# Minibinder mutations against the putative metal-dependent hydrolase YfiT

The target was the putative metal-dependent hydrolase YfiT from Planctomycetota, or possibly one domain of it.

Target sequence: MDRALIDAYESAPAKLRAAAAGLTREELTARPGPGAWSILEVVSHIADSDAISIDRMKRIVTEDNPPLLYANETAYVARLFTHDQDLEDALTLLEVGRRQWARVLRRLPDDAFTRTGTHNRRGTVTLGMLVGDYIAHIDEHLTFIHGKRANLGKPV

Starting binder sequence: MKSWKEAAKKLLKYVDNYPADFRQELKKALKNGASEEELEKIVKDEFGPDTTLEEIEKLVKAYE

Co-folded model of the target and the binder:
């Protein structure tokens, strides 16, 4: 794994904070249509997904090929009162969680990034794959947040 | 919307209602040439067993 990816991993939450900045509560909770997520739901989802990913990565490092369980993150958004959540709390959890985990990632030997877990839906995943996946996860959501901002008349 | 393959591709392209696990599973399935039945199962496991292609089309349209 290219170690420059650890810097990209740690710095990605700042992009999300910038993309969500300067919006009112009404704008943060506006859904594009029936069943579609608001910006607050997307940011809250990213924070929840990231906490799950860090636990998975810790287990891959500390156990030998641990089982990793599918998380129905759609149900998290739907059933955990997501529009009652605080944007700053979600952004802070995400930033601090990645900062702490990146500090560990930088200490790991190169062969640690080939360590595996068995995901009950994806099959075998490596530590390096998860680092890359969760960089891409923020970047992909940023594209959608930019679209939602444009539709609100408040492009970044 | 005529197939689960079309639904999967449009979900990945337009819709941000997707958890990291779902998105990665769907990408892998499409890359590996998954059958209609396999793609249907992946989508229904996330959105519920009664999910229809019509419902997925409405969700996609909310983002288009």
């Amino acid at each position: 794994m290219d170690r420059a990816l650890i810097d990209a991993y740690e710095s990605a939450p700042a992009k999300l904070r910038a993309a969500a900045a300067g919006l009112t509560r009404e704008e943060l909770t506006a859904r594009p249509g029936p069943g579609a997520w608001s910006i607050l739901e997307v940011v809250s989802h990213i924070a929840d997904s990231d906490a799950i990913s860090i636990d998975r990565m810790k287990r891959i490092v500390t156990e030998d090929n641990p089982p990793l369980l599918y998380a129905n993150e759609t149900a998290y958004v739907a059933r955990l009162f997501t529009h009652d959540q605080d944007l700053e709390d979600a952004l802070t959890l995400l930033e601090v969680g990645r900062r702490q985990w990146a500090r560990v990632l930088r200490r790991l030997p190169d062969d640690a990034f080939t360590r595996t877990g068995t995901h009950n839906r994806r099959g075998t995943v490596t530590l390096g794959m998860l680092v890359g996946d969760y960089i891409a996860h923020i970047d992909e959501h940023l594209t959608f947040i930019h679209g939602k901002r444009a539709n609100l008349g408040k492009p970044v | 919307m005529k197939s689960w393959k079309e639904a999967a591709k449009k979900l990945l392209k337009y819709v941000d209602n997707y958890p990291a696990d779902f998105r990665q599973e769907l990408k892998k399935a499409l890359k590996n040439g998954a059958s209609e039945e396999e793609l249907e199962k992946i989508v229904k496991d996330e959105f519920g067993p009664d999910t229809t292609l019509e419902e997925i089309e409405k969700l996609v349209k909310a983002y288009e």

All structures and binding outcomes described here were predicted by a model, not measured.

## 1. N17D

With N17D in place, the binder was predicted to underperform the starting design. In its loop, binder N17 had hydrogen-bonded to the backbone of target G35 and W37 and rested against W37. Aspartate lacks asparagine's side-chain hydrogen-bond donor, which may have mattered, but the model could not place this design reliably, so its contacts offered no explanation. The mutation was dropped.

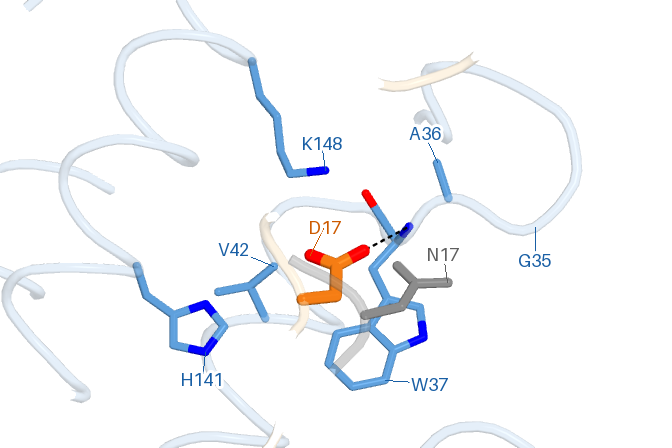
N17D near target G35, A36 and W37, with the old side chain in gray, the new one in orange and target residues in blue. In every panel, a dashed line is a polar contact in that particular model; a bond that most other predictions lack is treated as absent in the text.

## 2. D21M

Per the model, D21M probably impaired recognition of the target. From helix 2, binder D21 had formed a salt bridge with target R56, hydrogen-bonded to H119 and the A71 backbone, and packed against Y70 and H119. The mutant's pose was too uncertain to read, though an uncharged methionine would be unlikely to replace those polar interactions. D21 was retained.

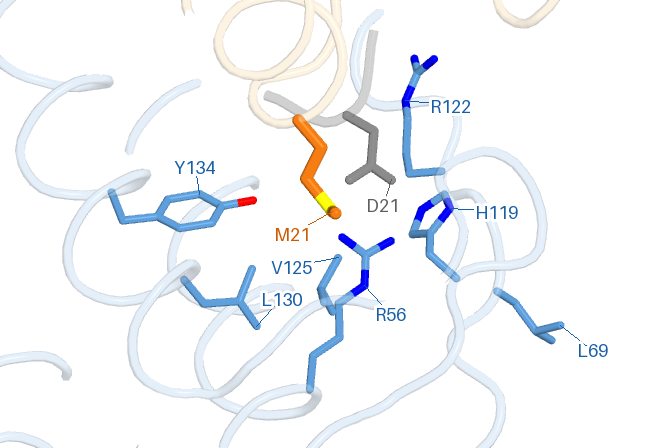
D21M with target R56, H119, R122 and Y134.

## 3. D45E

Predicted binding after D45E was about the same. Binder D45, in helix 3, had lain against target R121 and formed a salt bridge with it. The longer glutamate kept the bridge, lost the packing and added a hydrogen bond from its backbone to target N72. The exchange appeared roughly even, and the starting design remained the best design so far.

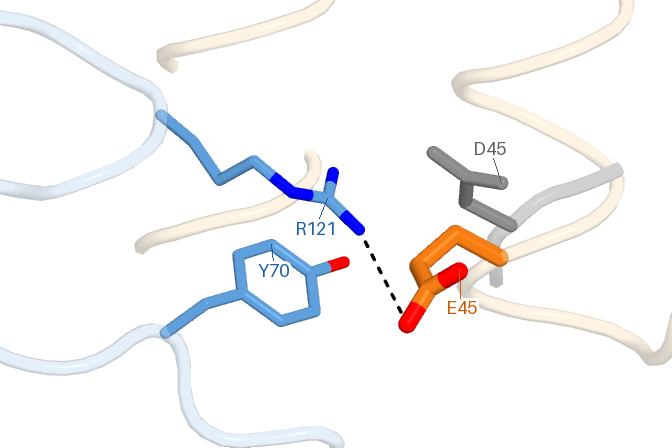
D45E beside target Y70 and R121.

## 4. A20G

The prediction was that A20G would probably leave binding about unchanged. Binder A20, in helix 2, had hydrogen-bonded through its backbone to target E73 and packed against Y134 and H137. Glycine only grazed E73 and H137, and binder Y18 lost its backbone hydrogen bond to target H45. The contacts did not explain why these losses were tolerated. Alanine stayed.

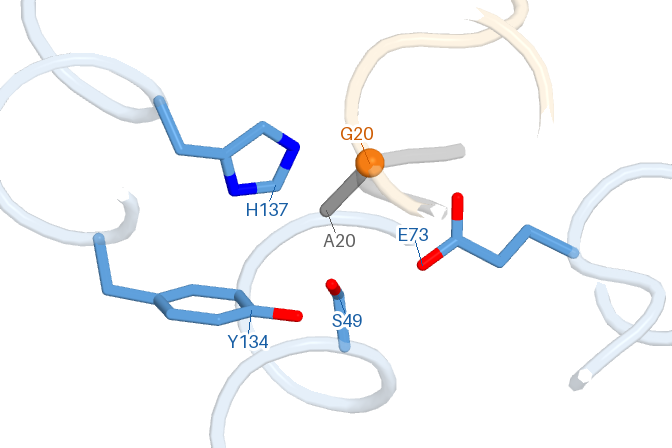
A20G among target S49, E73, Y134 and H137.

## 5. Q24M

In this model, Q24M appeared to leave the binder far better at binding the target. Binder Q24, in helix 2, had packed only against target R122, whereas methionine also reached D133, Y134 and H137. Its flexible, nonpolar side chain probably suited the ring surfaces of the last two.

Elsewhere, binder P19 gained contact with target Y70. Binder N17 lost its hydrogen bond to target W37, binder Y18 lost its bond to target H45, and binder A20 came away from target Y134. The new packing seemed to outweigh these losses, and Q24M was carried forward.

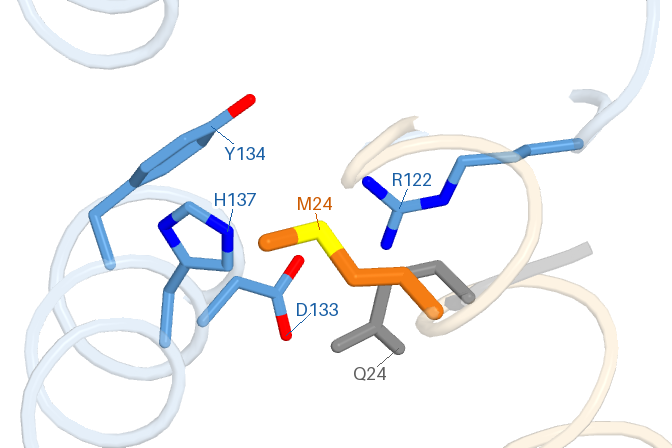
Q24M with target R122, D133, Y134 and H137.

## 6. A20R

With A20R added, the modelled binder fell far short of the best design so far. Alanine had touched target H137 and made a backbone hydrogen bond to E73. Arginine gave up that bond but formed salt bridges with target D133 and E140, hydrogen-bonded to the D133 backbone and lay along D133, Y134 and H137.

Meanwhile, binder M24 lost target D133 and Y134, and binder P19 lost target Y70. The arginine probably competed with M24 for one surface. Added contacts from binder E25 to target R121 and from binder E46 to target T74 did not compensate, and the mutation was dropped.

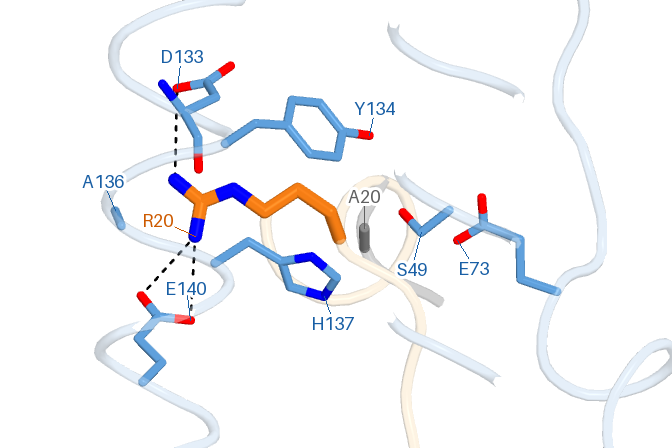
A20R with target E73, D133, Y134, H137 and E140.

## 7. E25A

According to the model, E25A probably impaired recognition severely. Binder E25, in helix 2, had packed against target R121, which alanine scarcely reached. Binder P19 also lost target Y70, although binder D45 gained packing and a salt bridge with target R121, and binder A20 regained target Y134. A long acidic side chain seemed to suit this arginine-bearing patch, and E25 was kept.

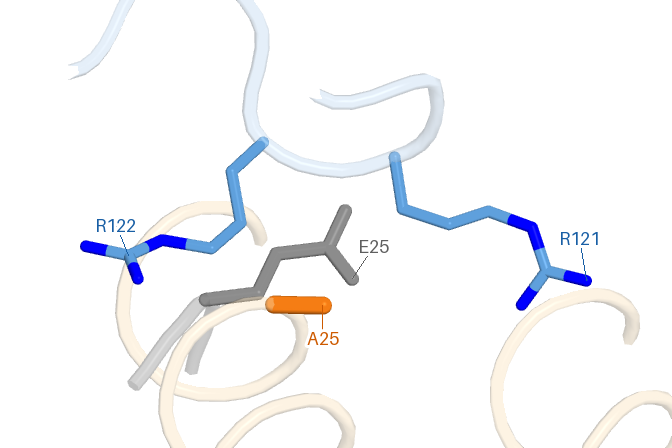
E25A beside target R121 and R122.

## 8. K28Q

Computed binding after K28Q was stronger. Binder K28, further along helix 2, had only brushed target R122 and T124. Glutamine hydrogen-bonded to both the backbone and the side chain of R122. Its neutral amide was probably a better neighbor for arginine than a positively charged lysine. K28Q joined Q24M in the best design so far.

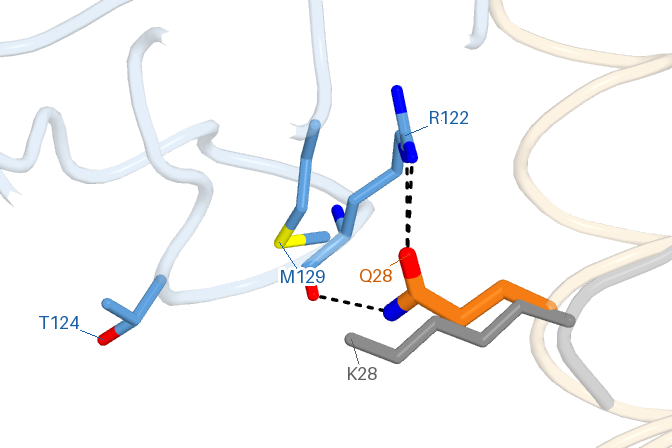
K28Q with target R122, T124 and M129.

## 9. D45E

Made on the updated binder, D45E was expected to leave binding essentially untouched. Here binder D45 had made only glancing contact with target R121, while glutamate packed against it and formed a salt bridge. The bridge brought no clear benefit, perhaps because pairing charges also means stripping water from them. The mutation was not adopted.

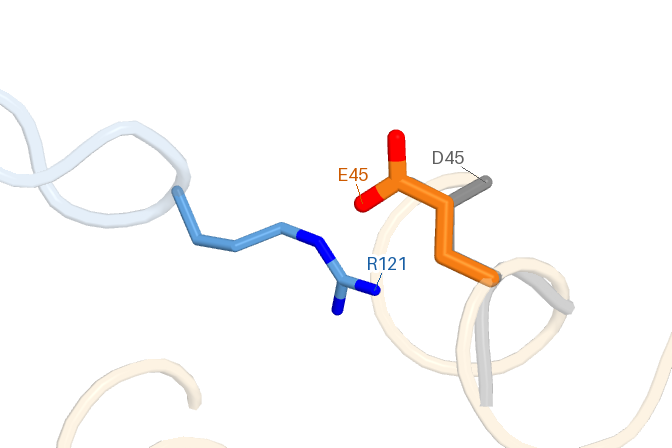
D45E beside target R121.

## 10. I42W

In the model, I42W appeared to make the binder far worse at binding the target. Binder I42, in helix 3, had no consistent target contact, and tryptophan merely skimmed target R121. The interface contacts did not explain so large a decline, though the bulky ring may have disturbed the binder's own helix packing. I42 stayed.

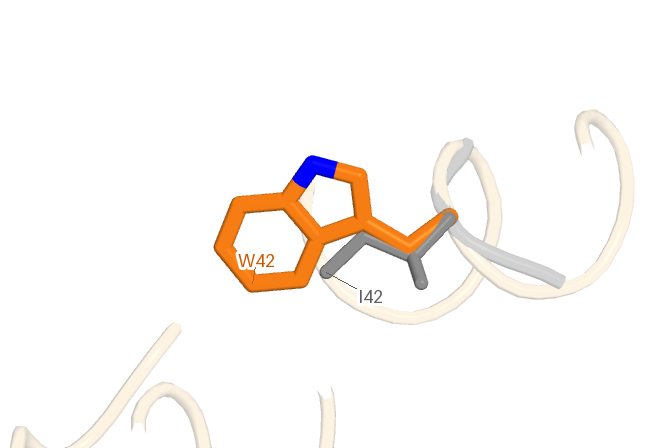
I42W, with no target residue close enough to be drawn.

## 11. Y18V

With Y18V in place, the binder was predicted to outperform the best design so far. At this binder loop position, tyrosine and valine alike made only faint contact with target W37, H45 and T74, so the contacts left the gain unexplained. A smaller, branched side chain may have suited the loop's shape. Y18V was carried forward with Q24M and K28Q.

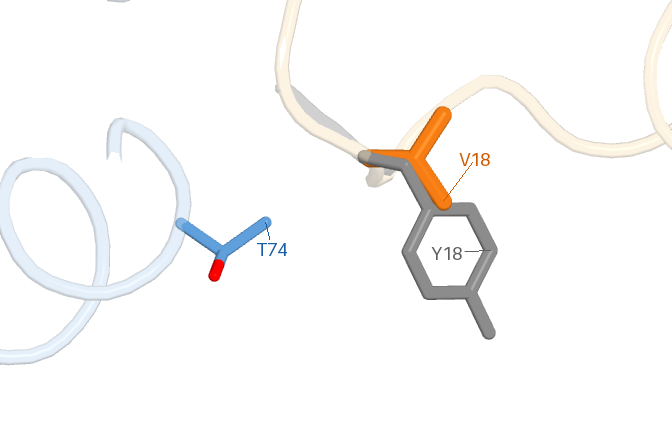
Y18V near target T74.

## 12. A20L

Per the model, A20L probably weakened recognition of the target. Leucine kept alanine's backbone hydrogen bond to target E73 and its contact with H137, and added Y134. However, binder M24 lost its packing against target Y134 and H137. As with arginine, a larger residue here seemed to gain contacts at the methionine's expense. The design was set aside.

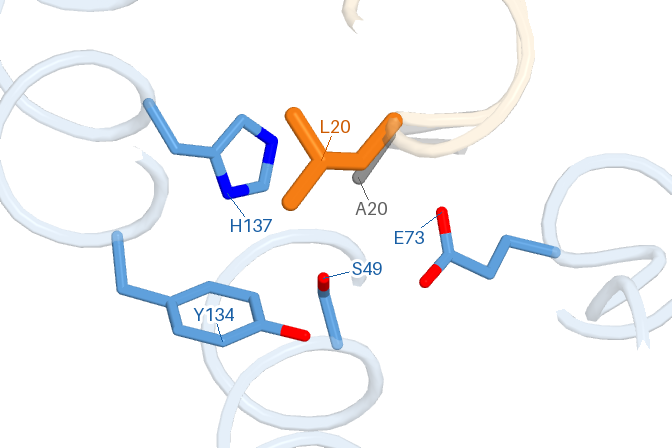
A20L among target S49, E73, Y134 and H137.

## 13. D21T

Modelled binding after D21T was weaker. Threonine rested against target R122 but kept none of aspartate's interactions with R56, Y70, A71 and H119. Binder P19 also lost target Y70, binder E25 lost a salt bridge to target R121, and binder Q28 lost its hydrogen bond to the target R122 backbone. A neutral hydroxyl apparently could not stand in for the carboxylate, and D21 was retained.

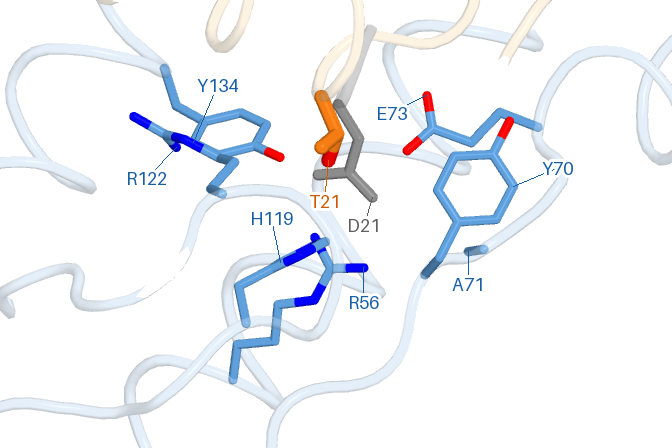
D21T with target R56, Y70, A71, H119 and R122.

## 14. D16I

The model indicated that binding would probably be compromised if D16I were made. Binder D16, in the loop, had packed against target F144 and formed a salt bridge with K148. Isoleucine kept F144 and added target H141 but could not pair with the lysine. Binder R23 and K27 also lost packing against target F144 and E140, respectively. The charge seemed worth more than extra nonpolar contact, and D16 stayed.

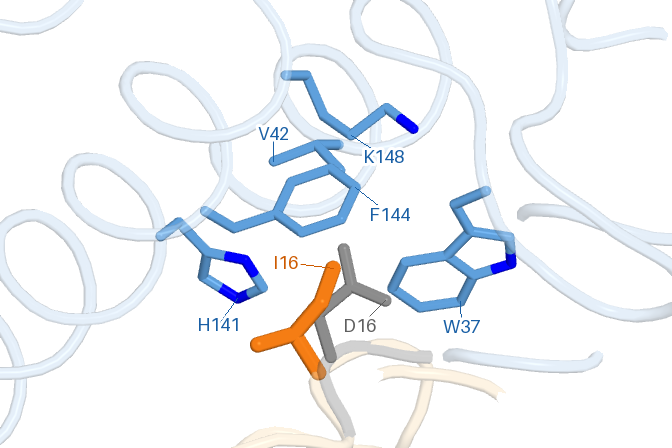
D16I near target H141, F144 and K148.

## 15. M24R

In this model, M24R appeared to leave the binder much poorer at binding the target. Arginine kept methionine's packing against target R122, D133 and Y134, adding a salt bridge to D133 and a hydrogen bond to Y134, but it lost H137. It also brought a positive charge close to target R56 and R122, and that repulsion probably outweighed the new bonds. Binder E25 and K27 lost packing against target R122 and E140, respectively. M24 was kept.

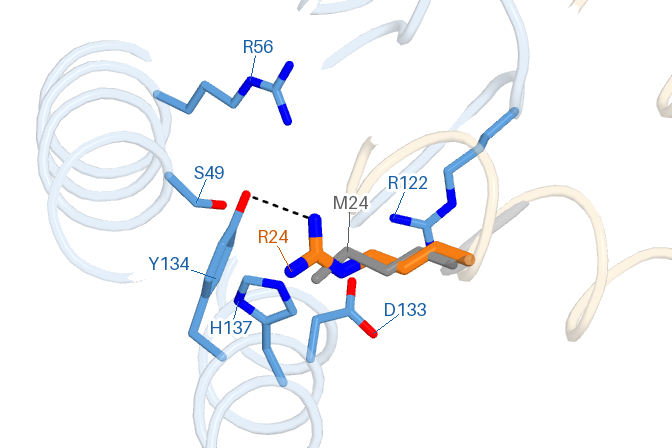
M24R with target R56, R122, D133, Y134 and H137.

## 16. M24W

Carrying M24W, the binder underperformed the best design so far in the prediction. Tryptophan met the same target residues as methionine: R122, D133, Y134 and H137. Yet binder E25 again lost packing against target R122, as did binder K27 against target E140. The large, rigid ring may have kept the rest of helix 2 from settling closely. The mutation was dropped.

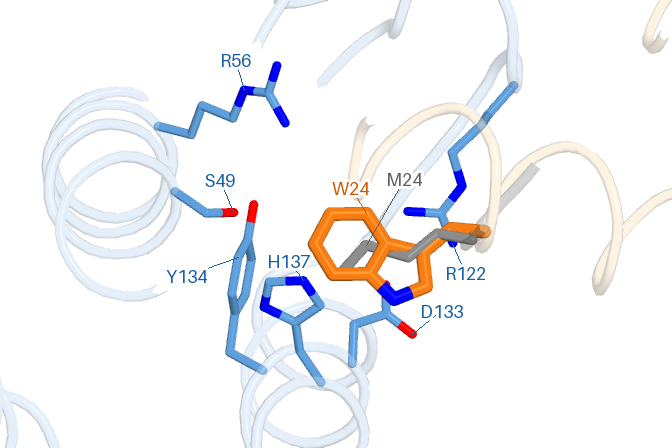
M24W among target R122, D133, Y134 and H137.

## 17. K13R

By the model's account, K13R probably left recognition of the target intact. At this position in binder helix 1, both lysine and arginine hardly touched target F144. Keeping the same charge at the fringe of the interface presumably changed little, and the best design so far stood.

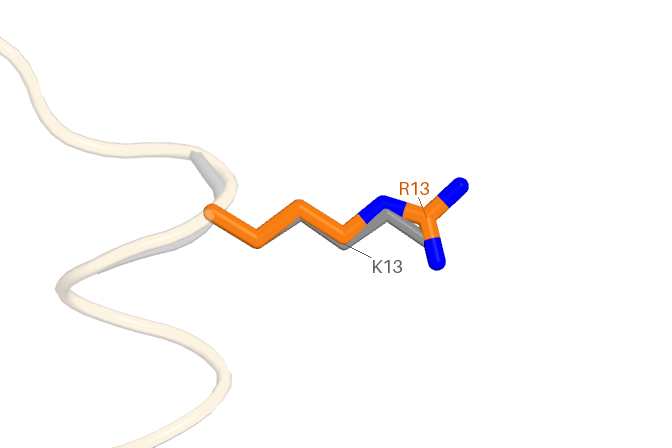
K13R, with no target residue near enough to be shown.

## 18. D21L

Predicted binding after D21L was far weaker. Leucine lay against target H119 and R122 but lost aspartate's salt bridge to R56, its hydrogen bonds to A71 and H119, and its contact with Y70. Binder P19, M24 and E25 also lost packing against target Y70, R122 and R121, respectively. Like methionine and threonine, leucine lacked the negative charge this site seemed to favor. D21 remained.

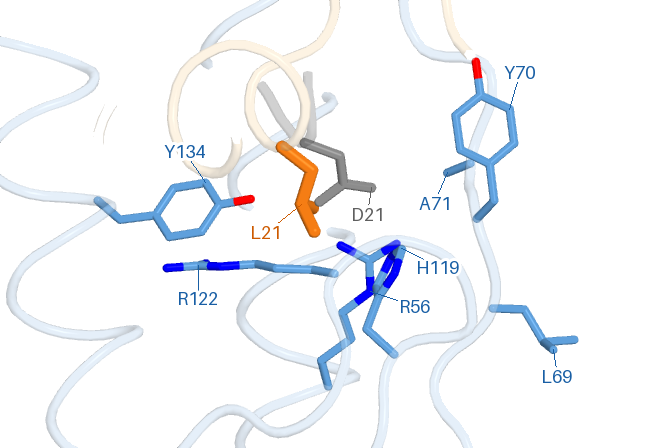
D21L with target R56, Y70, A71, H119 and R122.

## 19. A20R

Repeated with K28Q and Y18V present, A20R was expected to compromise binding. This time arginine kept alanine's backbone hydrogen bond to target E73 as well as its contact with H137. It added packing against target Y134, a hydrogen bond to the D133 backbone and a salt bridge with E140. However, binder M24 lost target Y134 and H137, and binder R23 lost target F144. Crowding again seemed the likely cause, and alanine was kept.

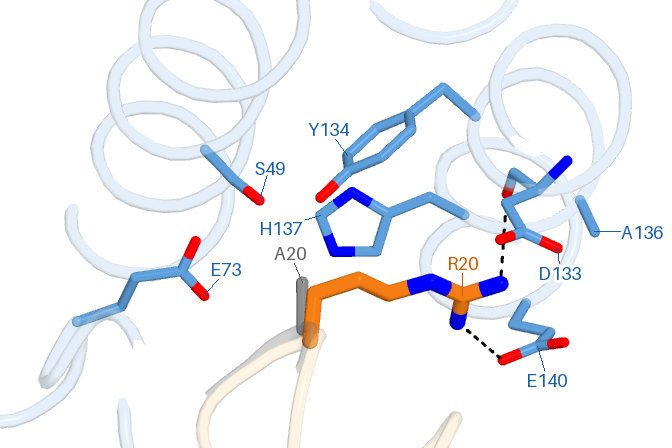
A20R among target E73, D133, Y134, H137 and E140.

## The final design

The best design overall combined Y18V, Q24M and K28Q. It was predicted to bind far better than the starting design, and its interface was modelled with confidence.

Final binder sequence: MKSWKEAAKKLLKYVDNVPADFRMELKQALKNGASEEELEKIVKDEFGPDTTLEEIEKLVKAYE

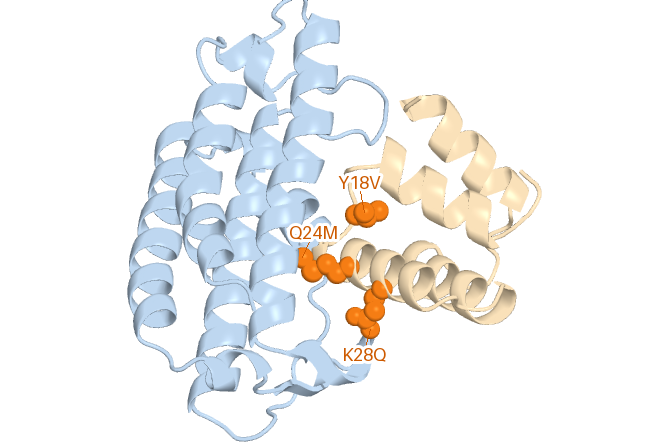
The whole final complex, with the target in pale blue, the binder in pale orange and the side chains that differ from the start as orange spheres.

## What the predictions favored for this target

Binder helix 2 and the loop before it carried most of the modelled interface. The predictions favored aspartate at binder position 21, where it paired with target R56 and hydrogen-bonded to A71 and H119. At binder position 24 they favored a flexible, nonpolar methionine across target R122, D133, Y134 and H137, with a small residue at binder position 20, probably to leave it room. Target R121 and R122 were best met by glutamate at binder position 25 and a neutral glutamine at 28.

In the binder loop, aspartate was preferred at 16, opposite target K148, and asparagine at 17, beside target G35 and W37. Valine did better than tyrosine at 18 for reasons the contacts did not reveal. Binder R23 and K27 formed salt bridges with target E140, and binder P19, E46 and Y63 made further contacts, but none of these was varied. Swaps that preserved charge at binder positions 13 and 45 made little difference.

The predictions argued against removing the binder's acids at 16, 21 or 25, adding one at 17, enlarging 20, placing arginine or tryptophan at 24, and putting tryptophan at 42. New salt bridges alone were a poor guide to predicted binding: a side chain also had to suit the surrounding charges and leave its neighbors' most useful contacts in place.